Engineer: The target is a bacterial acyl-coenzyme A thioesterase, THEM4: MIREIENIFLDFPGYGCFACDPRNQLGLRLKFFADEEKGDVFTKFKPEEHLQGFPGILHGGIQCALIDEVAFWTMFDQFKKIALTTKLDMEFLRPVDASSELTIRGKVTEAKGRKVRVEVSILNNKNKVCTKSTVDYTITKKEMTYKIMGKERFTEKFQKYLED

The starting minibinder has 73 residues: NALADRVFERQRQKVLSGEVKVESDADFYALLREAYREYFLNVLRGGGDLNQDDMDAIYADFKAQLAEFVRQQ

Structure prediction before any mutation:
């Protein structure tokens, strides 16, 4: 069963994420899906010409943005807690065509304390792995989250995403 | 595992009390996710570690137990 993950940040004060806000006309406007049987999260993305690096090749920095966002929603769907990226490693295995649909897929592979590791792959339209990544998160404690994001933004609706 | 048993028992009680109804596949997976998240967070708060094999095994176990429980209802 495939479930679309709700973007709970649409009503979060000051939200305008480059990667996932559907209202950001300059962004990627990604939607995310959970495969309930596999326990992973994915998005599909068809690049456009303005995102190329070398002619016809998707820019590595855009790949990083795709990975970062899939990793966040993978971690967030699993734990429903605000967390910060603390490390992202990328391995570019195969050039990514800038005009073909991609699948970006993530899974939580390790967790210890407040630290969570997500492994992410970018697959081309032939289902070949083009890029691999490991992304590390720290689930921030409530007081640190307030310092970073502003306590006033965490109205009653968003309190459940804070880790005491 | 004692933690897994306690977590699953809490989800079972929600169904038995009528607090949660399982009438669709979406309801089933929502309850499974509640159990899985609670288990995960409790392991981590207790200083434990989870690798992918552990997480897959717990997911499969909760899924099997919940499916059997719902079938009996």

Where do they meet?

Analyst: All structures and binding effects here are computed, not measured. The binder's helix 2 lies against target Asp77 to Lys81 and reaches Met1, Arg3, Glu36 and Glu37. Its short strand and helix 3 follow the target strand from Lys107 to Lys112. Each mutant is compared with the parent, the best design so far.

Engineer: What does M55V do in helix 3?

Analyst: Met55 rests against target Val108, Thr109 and Glu110. With valine, predicted affinity decreases, and no reliable pose emerges. Valine may be too short to cover that strand, and its branching suits helices less well.

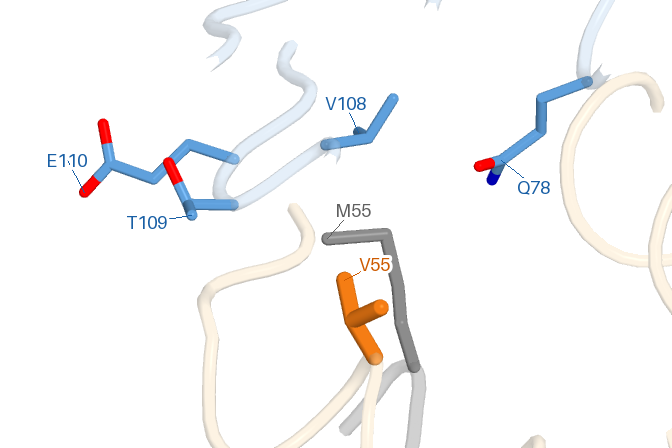
M55V beside target Gln78 and Val108 to Glu110, with the old side chain gray, the new one orange and target residues blue. Each close-up shows one of several predicted models, with close polar atoms joined by dashes; only those that persist from model to model count as bonds in the text.

Engineer: And D25L with F40A, in helix 2?

Analyst: Asp25 grazes target Met1, while Phe40 leans on target Gln78. The calculation disfavors the pair and leaves its placement uncertain. Losing the aromatic surface could matter, but neither change is isolated.

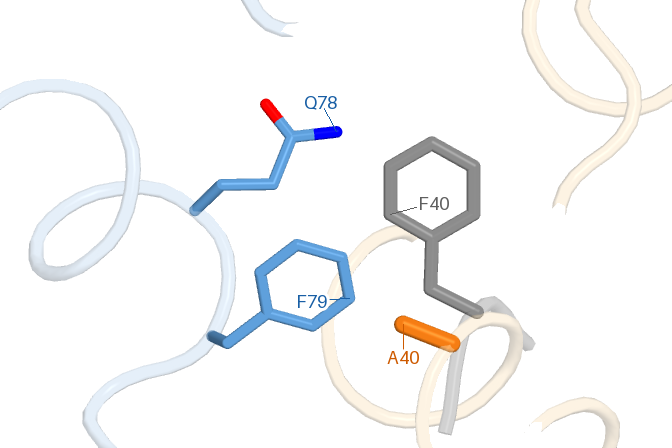
F40A overlaid on the parent's pose, near target Gln78 and Phe79.

Engineer: How about R37S with Q52Y?

Analyst: Binder Arg37 hydrogen-bonds to the backbone of target Asp77 and Gln78; Gln52, in helix 3, pairs backbones with target Thr109. Predicted affinity decreases, without a dependable pose. Serine probably cannot reach arginine's partners, though tyrosine may contribute.

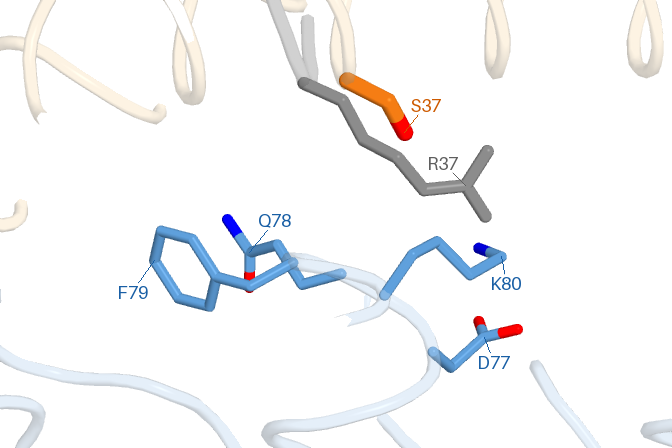
R37S beside target Asp77 to Lys80.

Engineer: What about D25H and R45A?

Analyst: Asp25 has only its faint contact with target Met1. Arg45, in helix 2, forms a salt bridge with target Glu163, close to Lys81. This mutant is disfavored. Its contacts are uncertain, but removing the bridge is a plausible cost.

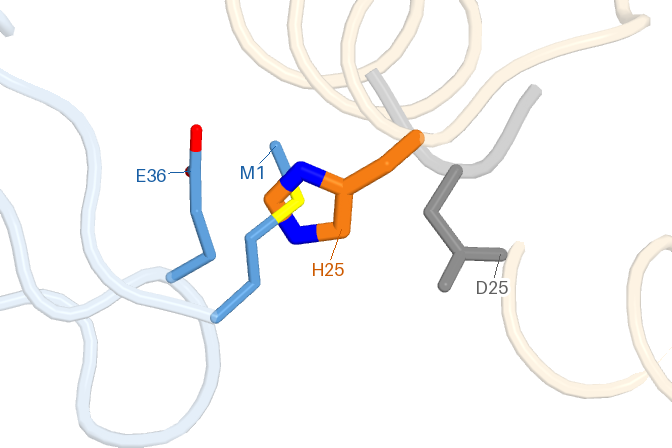
D25H overlaid on the parent's pose, near target Met1 and Glu36.

Engineer: Suppose helix 2 takes F40Y and L44F.

Analyst: Phe40 touches target Gln78, and Leu44 nestles among target Phe79, Ala111, Lys112 and Gly113. Predicted affinity decreases. No clear pose results, though the larger side chains may crowd this patch.

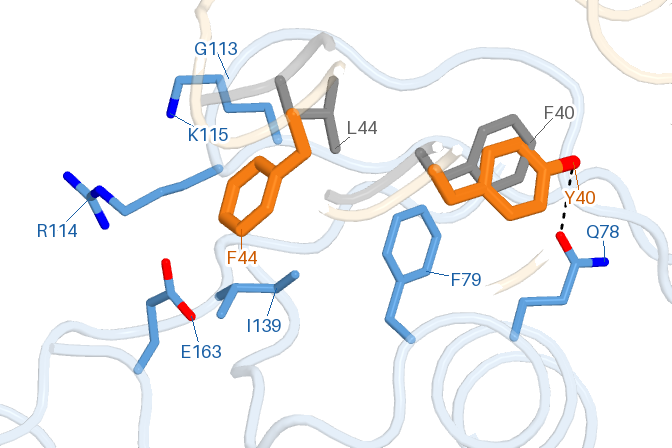
L44F and F40Y with target residues including Gln78, Phe79, Gly113 and Ile139.

Engineer: How do Y36W and D56P fare?

Analyst: Binder Tyr36 lies against target Gln78, and Asp56 forms a salt bridge with target Lys107. The combination is disfavored and cannot be placed reliably. Proline removes the charge and likely distorts helix 3; tryptophan's share is unknown.

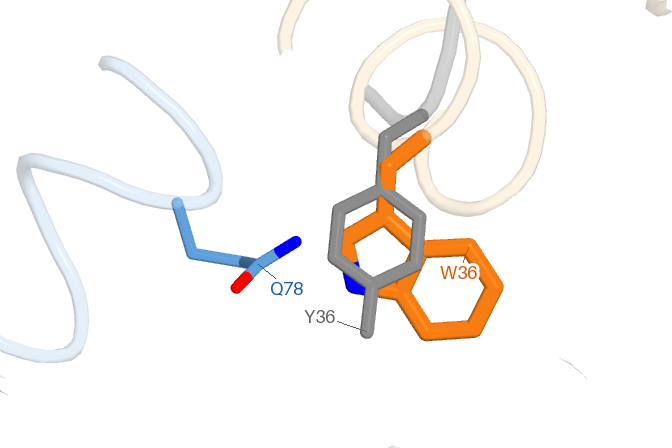
Y36W beside target Gln78.

Engineer: And A26M with R33H?

Analyst: In helix 2, Ala26 brushes target Met1, while Arg33 lies along target Arg3 and pairs with target Glu36. Predicted affinity decreases, with no settled pose. Histidine, shorter and mostly neutral, probably loses the salt bridge, although methionine could also interfere.

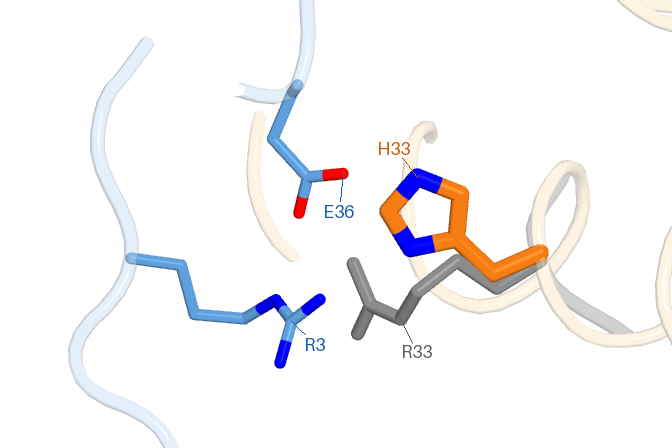
R33H overlaid on the parent's pose, near target Arg3 and Glu36.

Engineer: What does G48W do in the loop after helix 2?

Analyst: Gly48 only skims target Ala111 to Gly113. Predicted affinity is about unchanged, so the start remains the parent. Trp48 gains a backbone hydrogen bond to target Gly113, while binder Leu44 trades target Ala111 and Lys112 for Arg114 and Ile139. Gains and losses may cancel.

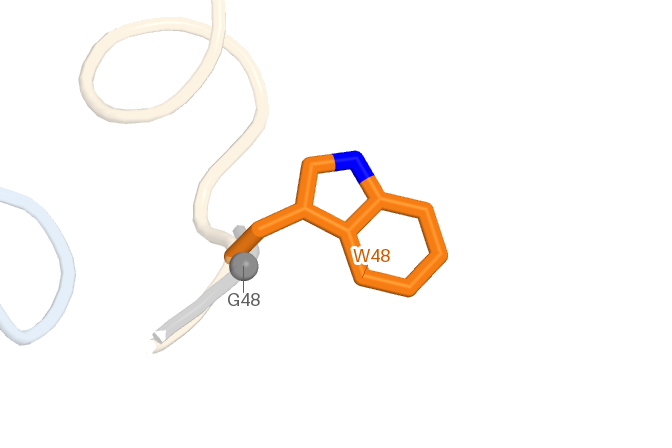
G48W, with no target residue near enough to draw.

Engineer: What about Y59R in helix 3?

Analyst: Tyr59 hydrogen-bonds to the backbone of target Glu36. Predicted affinity increases greatly, and this mutant becomes the parent. Arg59 bonds to target Gln78 instead, despite the positive target Lys107 nearby, and binder Leu44 loses touch with target Gly113. A flexible hydrogen-bond donor may suit this polar patch, though the contacts hardly explain so large a gain.

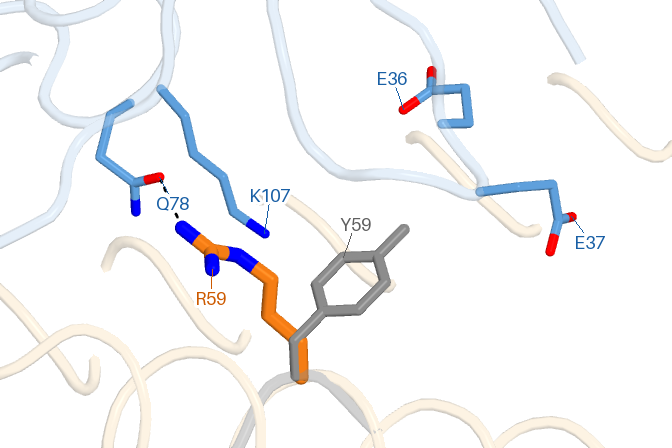
Y59R among target Glu36, Glu37, Gln78 and Lys107.

Engineer: On that parent, what do F40I and L44F do?

Analyst: Phe40 meets target Gln78; Leu44 meets target Phe79, Ala111 and Lys112. The calculation strongly disfavors the pair. Ile40 shifts to target Phe79, Phe44 moves to target Gly113, Arg114, Ile139 and Glu163, and binder Arg59 swaps target Gln78 for the Glu36 backbone. The ring may not fit leucine's niche, but isoleucine could share the blame.

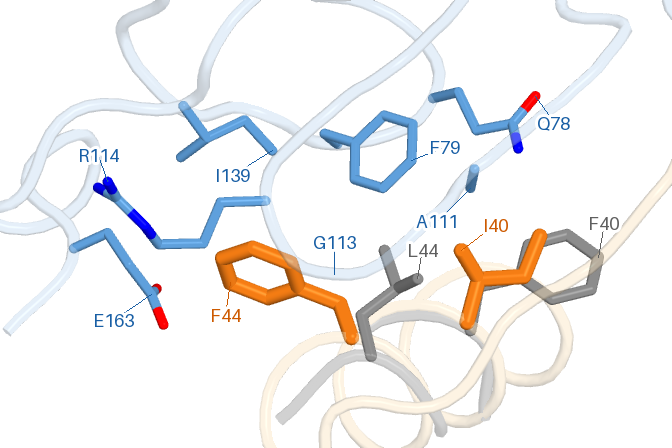
L44F and F40I with target residues including Gln78, Phe79, Arg114 and Ile139.

Engineer: And F40W with L44H?

Analyst: The same contacts are at stake. Predicted affinity decreases sharply, and no trustworthy pose remains. Extra bulk at 40 and a polar ring at 44 may both fit poorly around target Phe79.

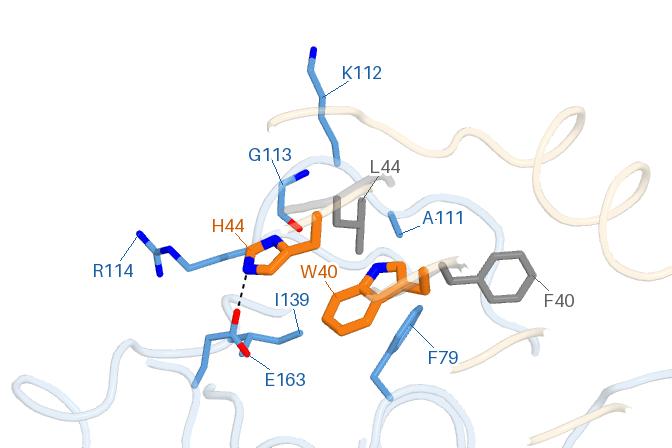
L44H and F40W with target residues including Phe79 and Ala111 to Arg114.

Engineer: What does R33Y do alone?

Analyst: Arg33 still contacts target Arg3 and Glu36. Tyrosine is strongly disfavored, leaving the complex poorly defined. This suggests that the salt bridge outweighs any repulsion between the two arginines.

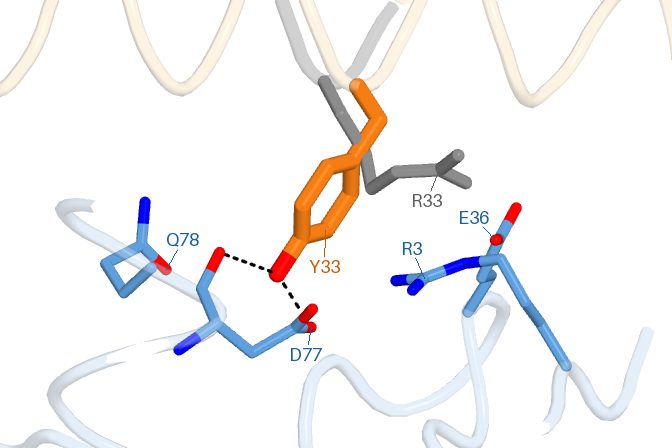
R33Y near target Arg3, Glu36, Asp77 and Gln78.

Engineer: How about L50Y and D56V?

Analyst: Leu50, in the binder's strand, pairs backbones with target Ala111, and Asp56 bridges to target Lys107. There is a large decrease in predicted affinity, with no dependable pose. Tyrosine's bulk might upset strand pairing, while valine cannot keep the salt bridge.

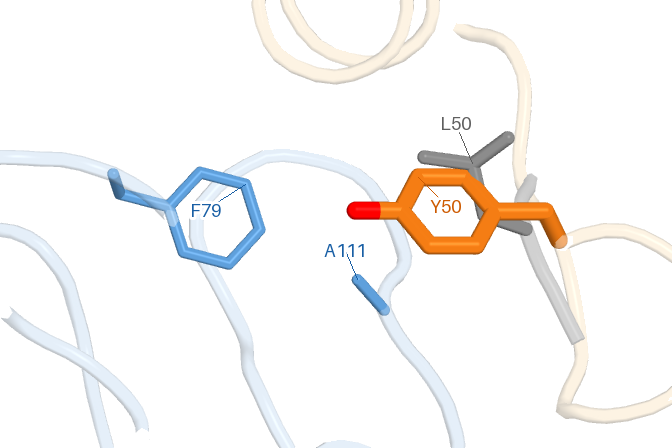
L50Y beside target Phe79 and Ala111.

Engineer: What happens with L41P?

Analyst: Leu41 sits against target Phe79 and Lys81. The calculation strongly disfavors proline and gives no firm placement. Lacking a backbone amide hydrogen, it probably disrupts helix 2 amid several contacting residues.

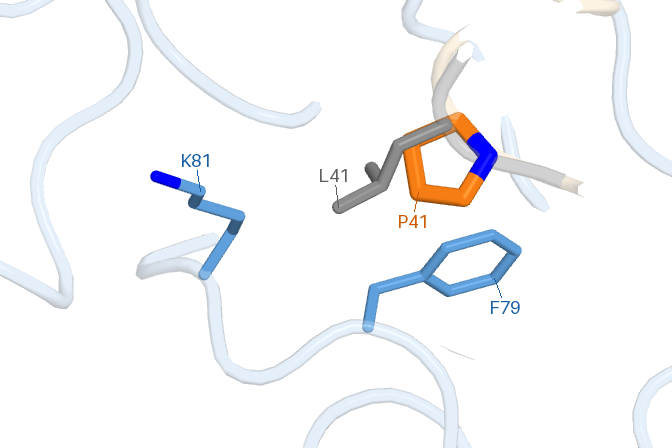
L41P overlaid on the parent's pose, near target Phe79 and Lys81.

Engineer: And M55Q with R59L?

Analyst: Met55 covers target Val108 to Glu110, and Arg59 bonds to target Gln78. Predicted affinity decreases steeply, and the new contacts are uncertain. Glutamine is more polar than methionine, and leucine's side chain cannot hydrogen-bond; either could be responsible.

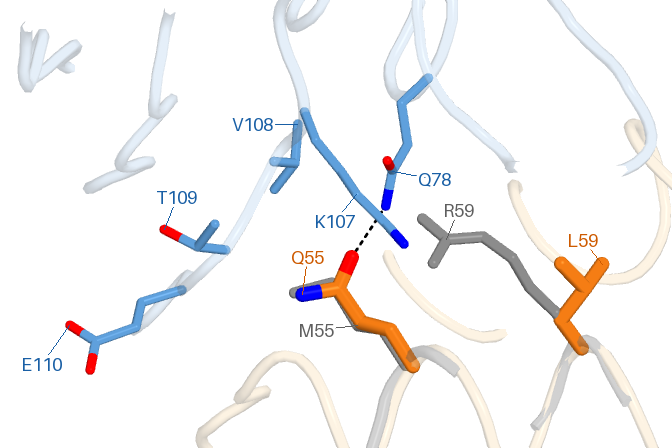
M55Q and R59L near target Gln78 and Lys107 to Glu110.

Engineer: What of R37Y with L50V?

Analyst: Binder Arg37 bonds to the target backbone at Asp77 and Gln78 and lies along Phe79 and Lys80; Leu50 pairs with target Ala111. This mutant is heavily disfavored and lacks a clear pose. Valine could keep a backbone bond, so losing arginine seems the likelier cause, though that is untested alone.

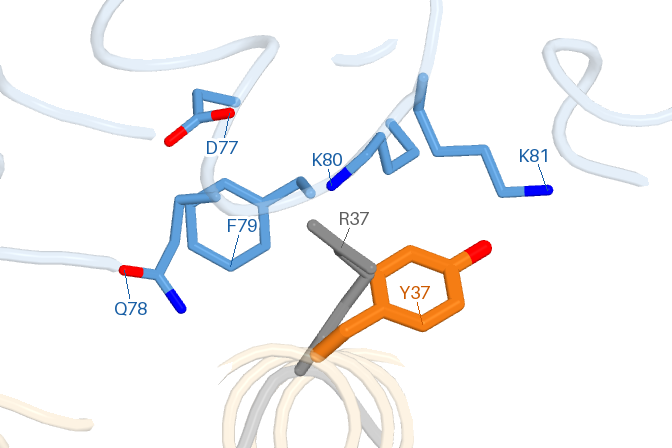
R37Y beside target Asp77 to Lys81.

Engineer: How do G47S and D49S fare?

Analyst: Gly47, in the loop, has no lasting target contact; Asp49, in the strand, touches target Lys112. The calculation favors the pair, and both carry forward. Ser47 remains free of steady contacts and Ser49 retains Lys112, while target Gly113 gains packing from binder Leu44 and a backbone bond from Gly48. The serines may settle the loop, although that bond also appears with G48W without a net benefit.

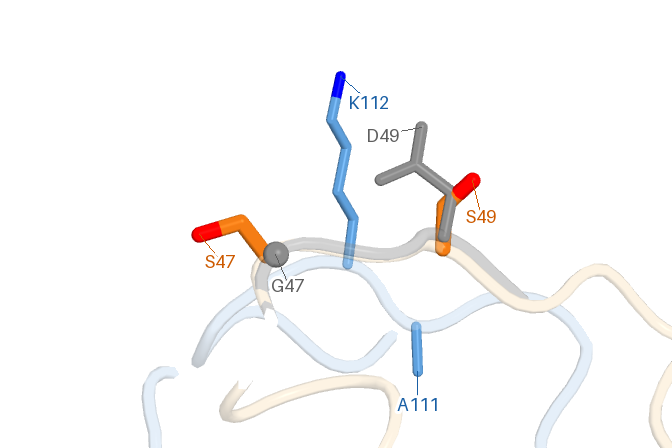
D49S and G47S near target Ala111 and Lys112.

Engineer: What about R33L with K63Y?

Analyst: Arg33 and Lys63, the latter in helix 3, form salt bridges with target Glu36 and Glu37 respectively. Predicted affinity decreases greatly, with no reliable pose. Neutral replacements probably leave this acidic loop short of partners, in keeping with the other changes at 33.

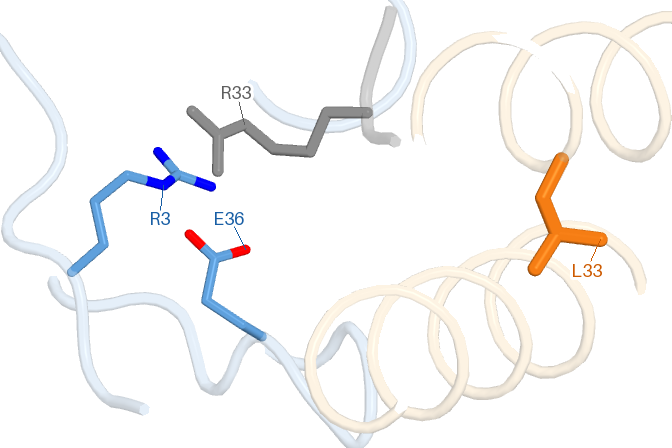
R33L overlaid on the parent's pose, near target Arg3 and Glu36.

Engineer: And D25E with Y36T?

Analyst: Asp25 grazes target Met1, and binder Tyr36 has no persistent contact in this parent. Predicted affinity increases, so both changes are kept. Glu25 rests on Met1, despite approaching the negative target Glu37, and Thr36 brushes target Gln78. Target Glu36 gains packing from binder Arg33 and a bond from Arg59 to its backbone. Longer reach at 25 or less bulk at 36 may help the binder settle.

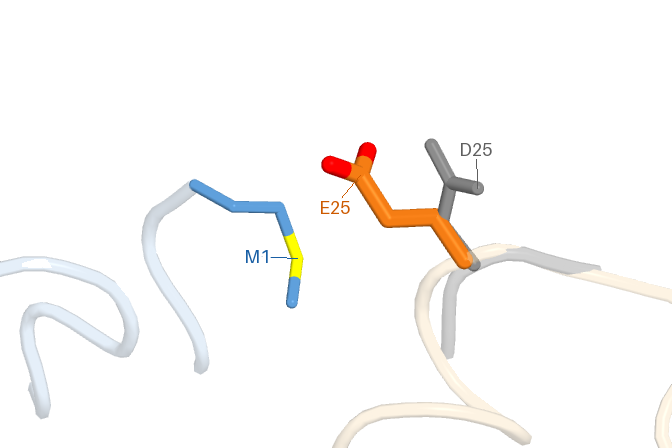
D25E beside target Met1.

Engineer: Which design comes out best overall?

Analyst: The one carrying D25E, Y36T, G47S, D49S and Y59R, which the calculation strongly favors over the start and places with confidence: NALADRVFERQRQKVLSGEVKVESEADFYALLREATREYFLNVLRGSGSLNQDDMDAIRADFKAQLAEFVRQQ

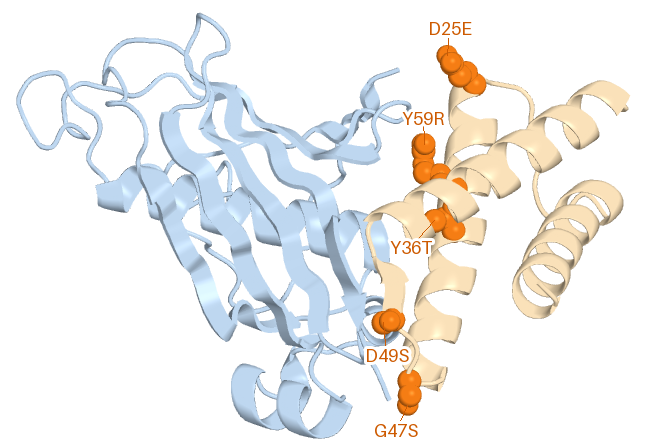
The final complex, with the target pale blue, the binder pale orange and side chains that differ from the start as orange spheres.

Engineer: So what does this target want from a binder?

Analyst: The predictions favor long, positive side chains around target Glu36, Glu37 and Gln78. Binder Arg33 and Arg59 have the clearest support, each from a single change. Binder Arg37 bonds to the target backbone, while Lys63, Asp56 and Arg45 pair with target Glu37, Lys107 and Glu163, though evidence for these comes from double mutants.

They also favor hydrophobic Phe40, Leu41 and Leu44 around target Phe79, and Met55 against the target strand. Binder positions 48, 50 and 52 supply backbone bonds to target Gly113, Ala111 and Thr109. At the binder's margins, Ser47 with Ser49, and Glu25 with Thr36, are favored as pairs.

The predictions argue against proline in the contacting helices, removing salt-bridge charges, and replacing Phe40 while putting a ring at 44.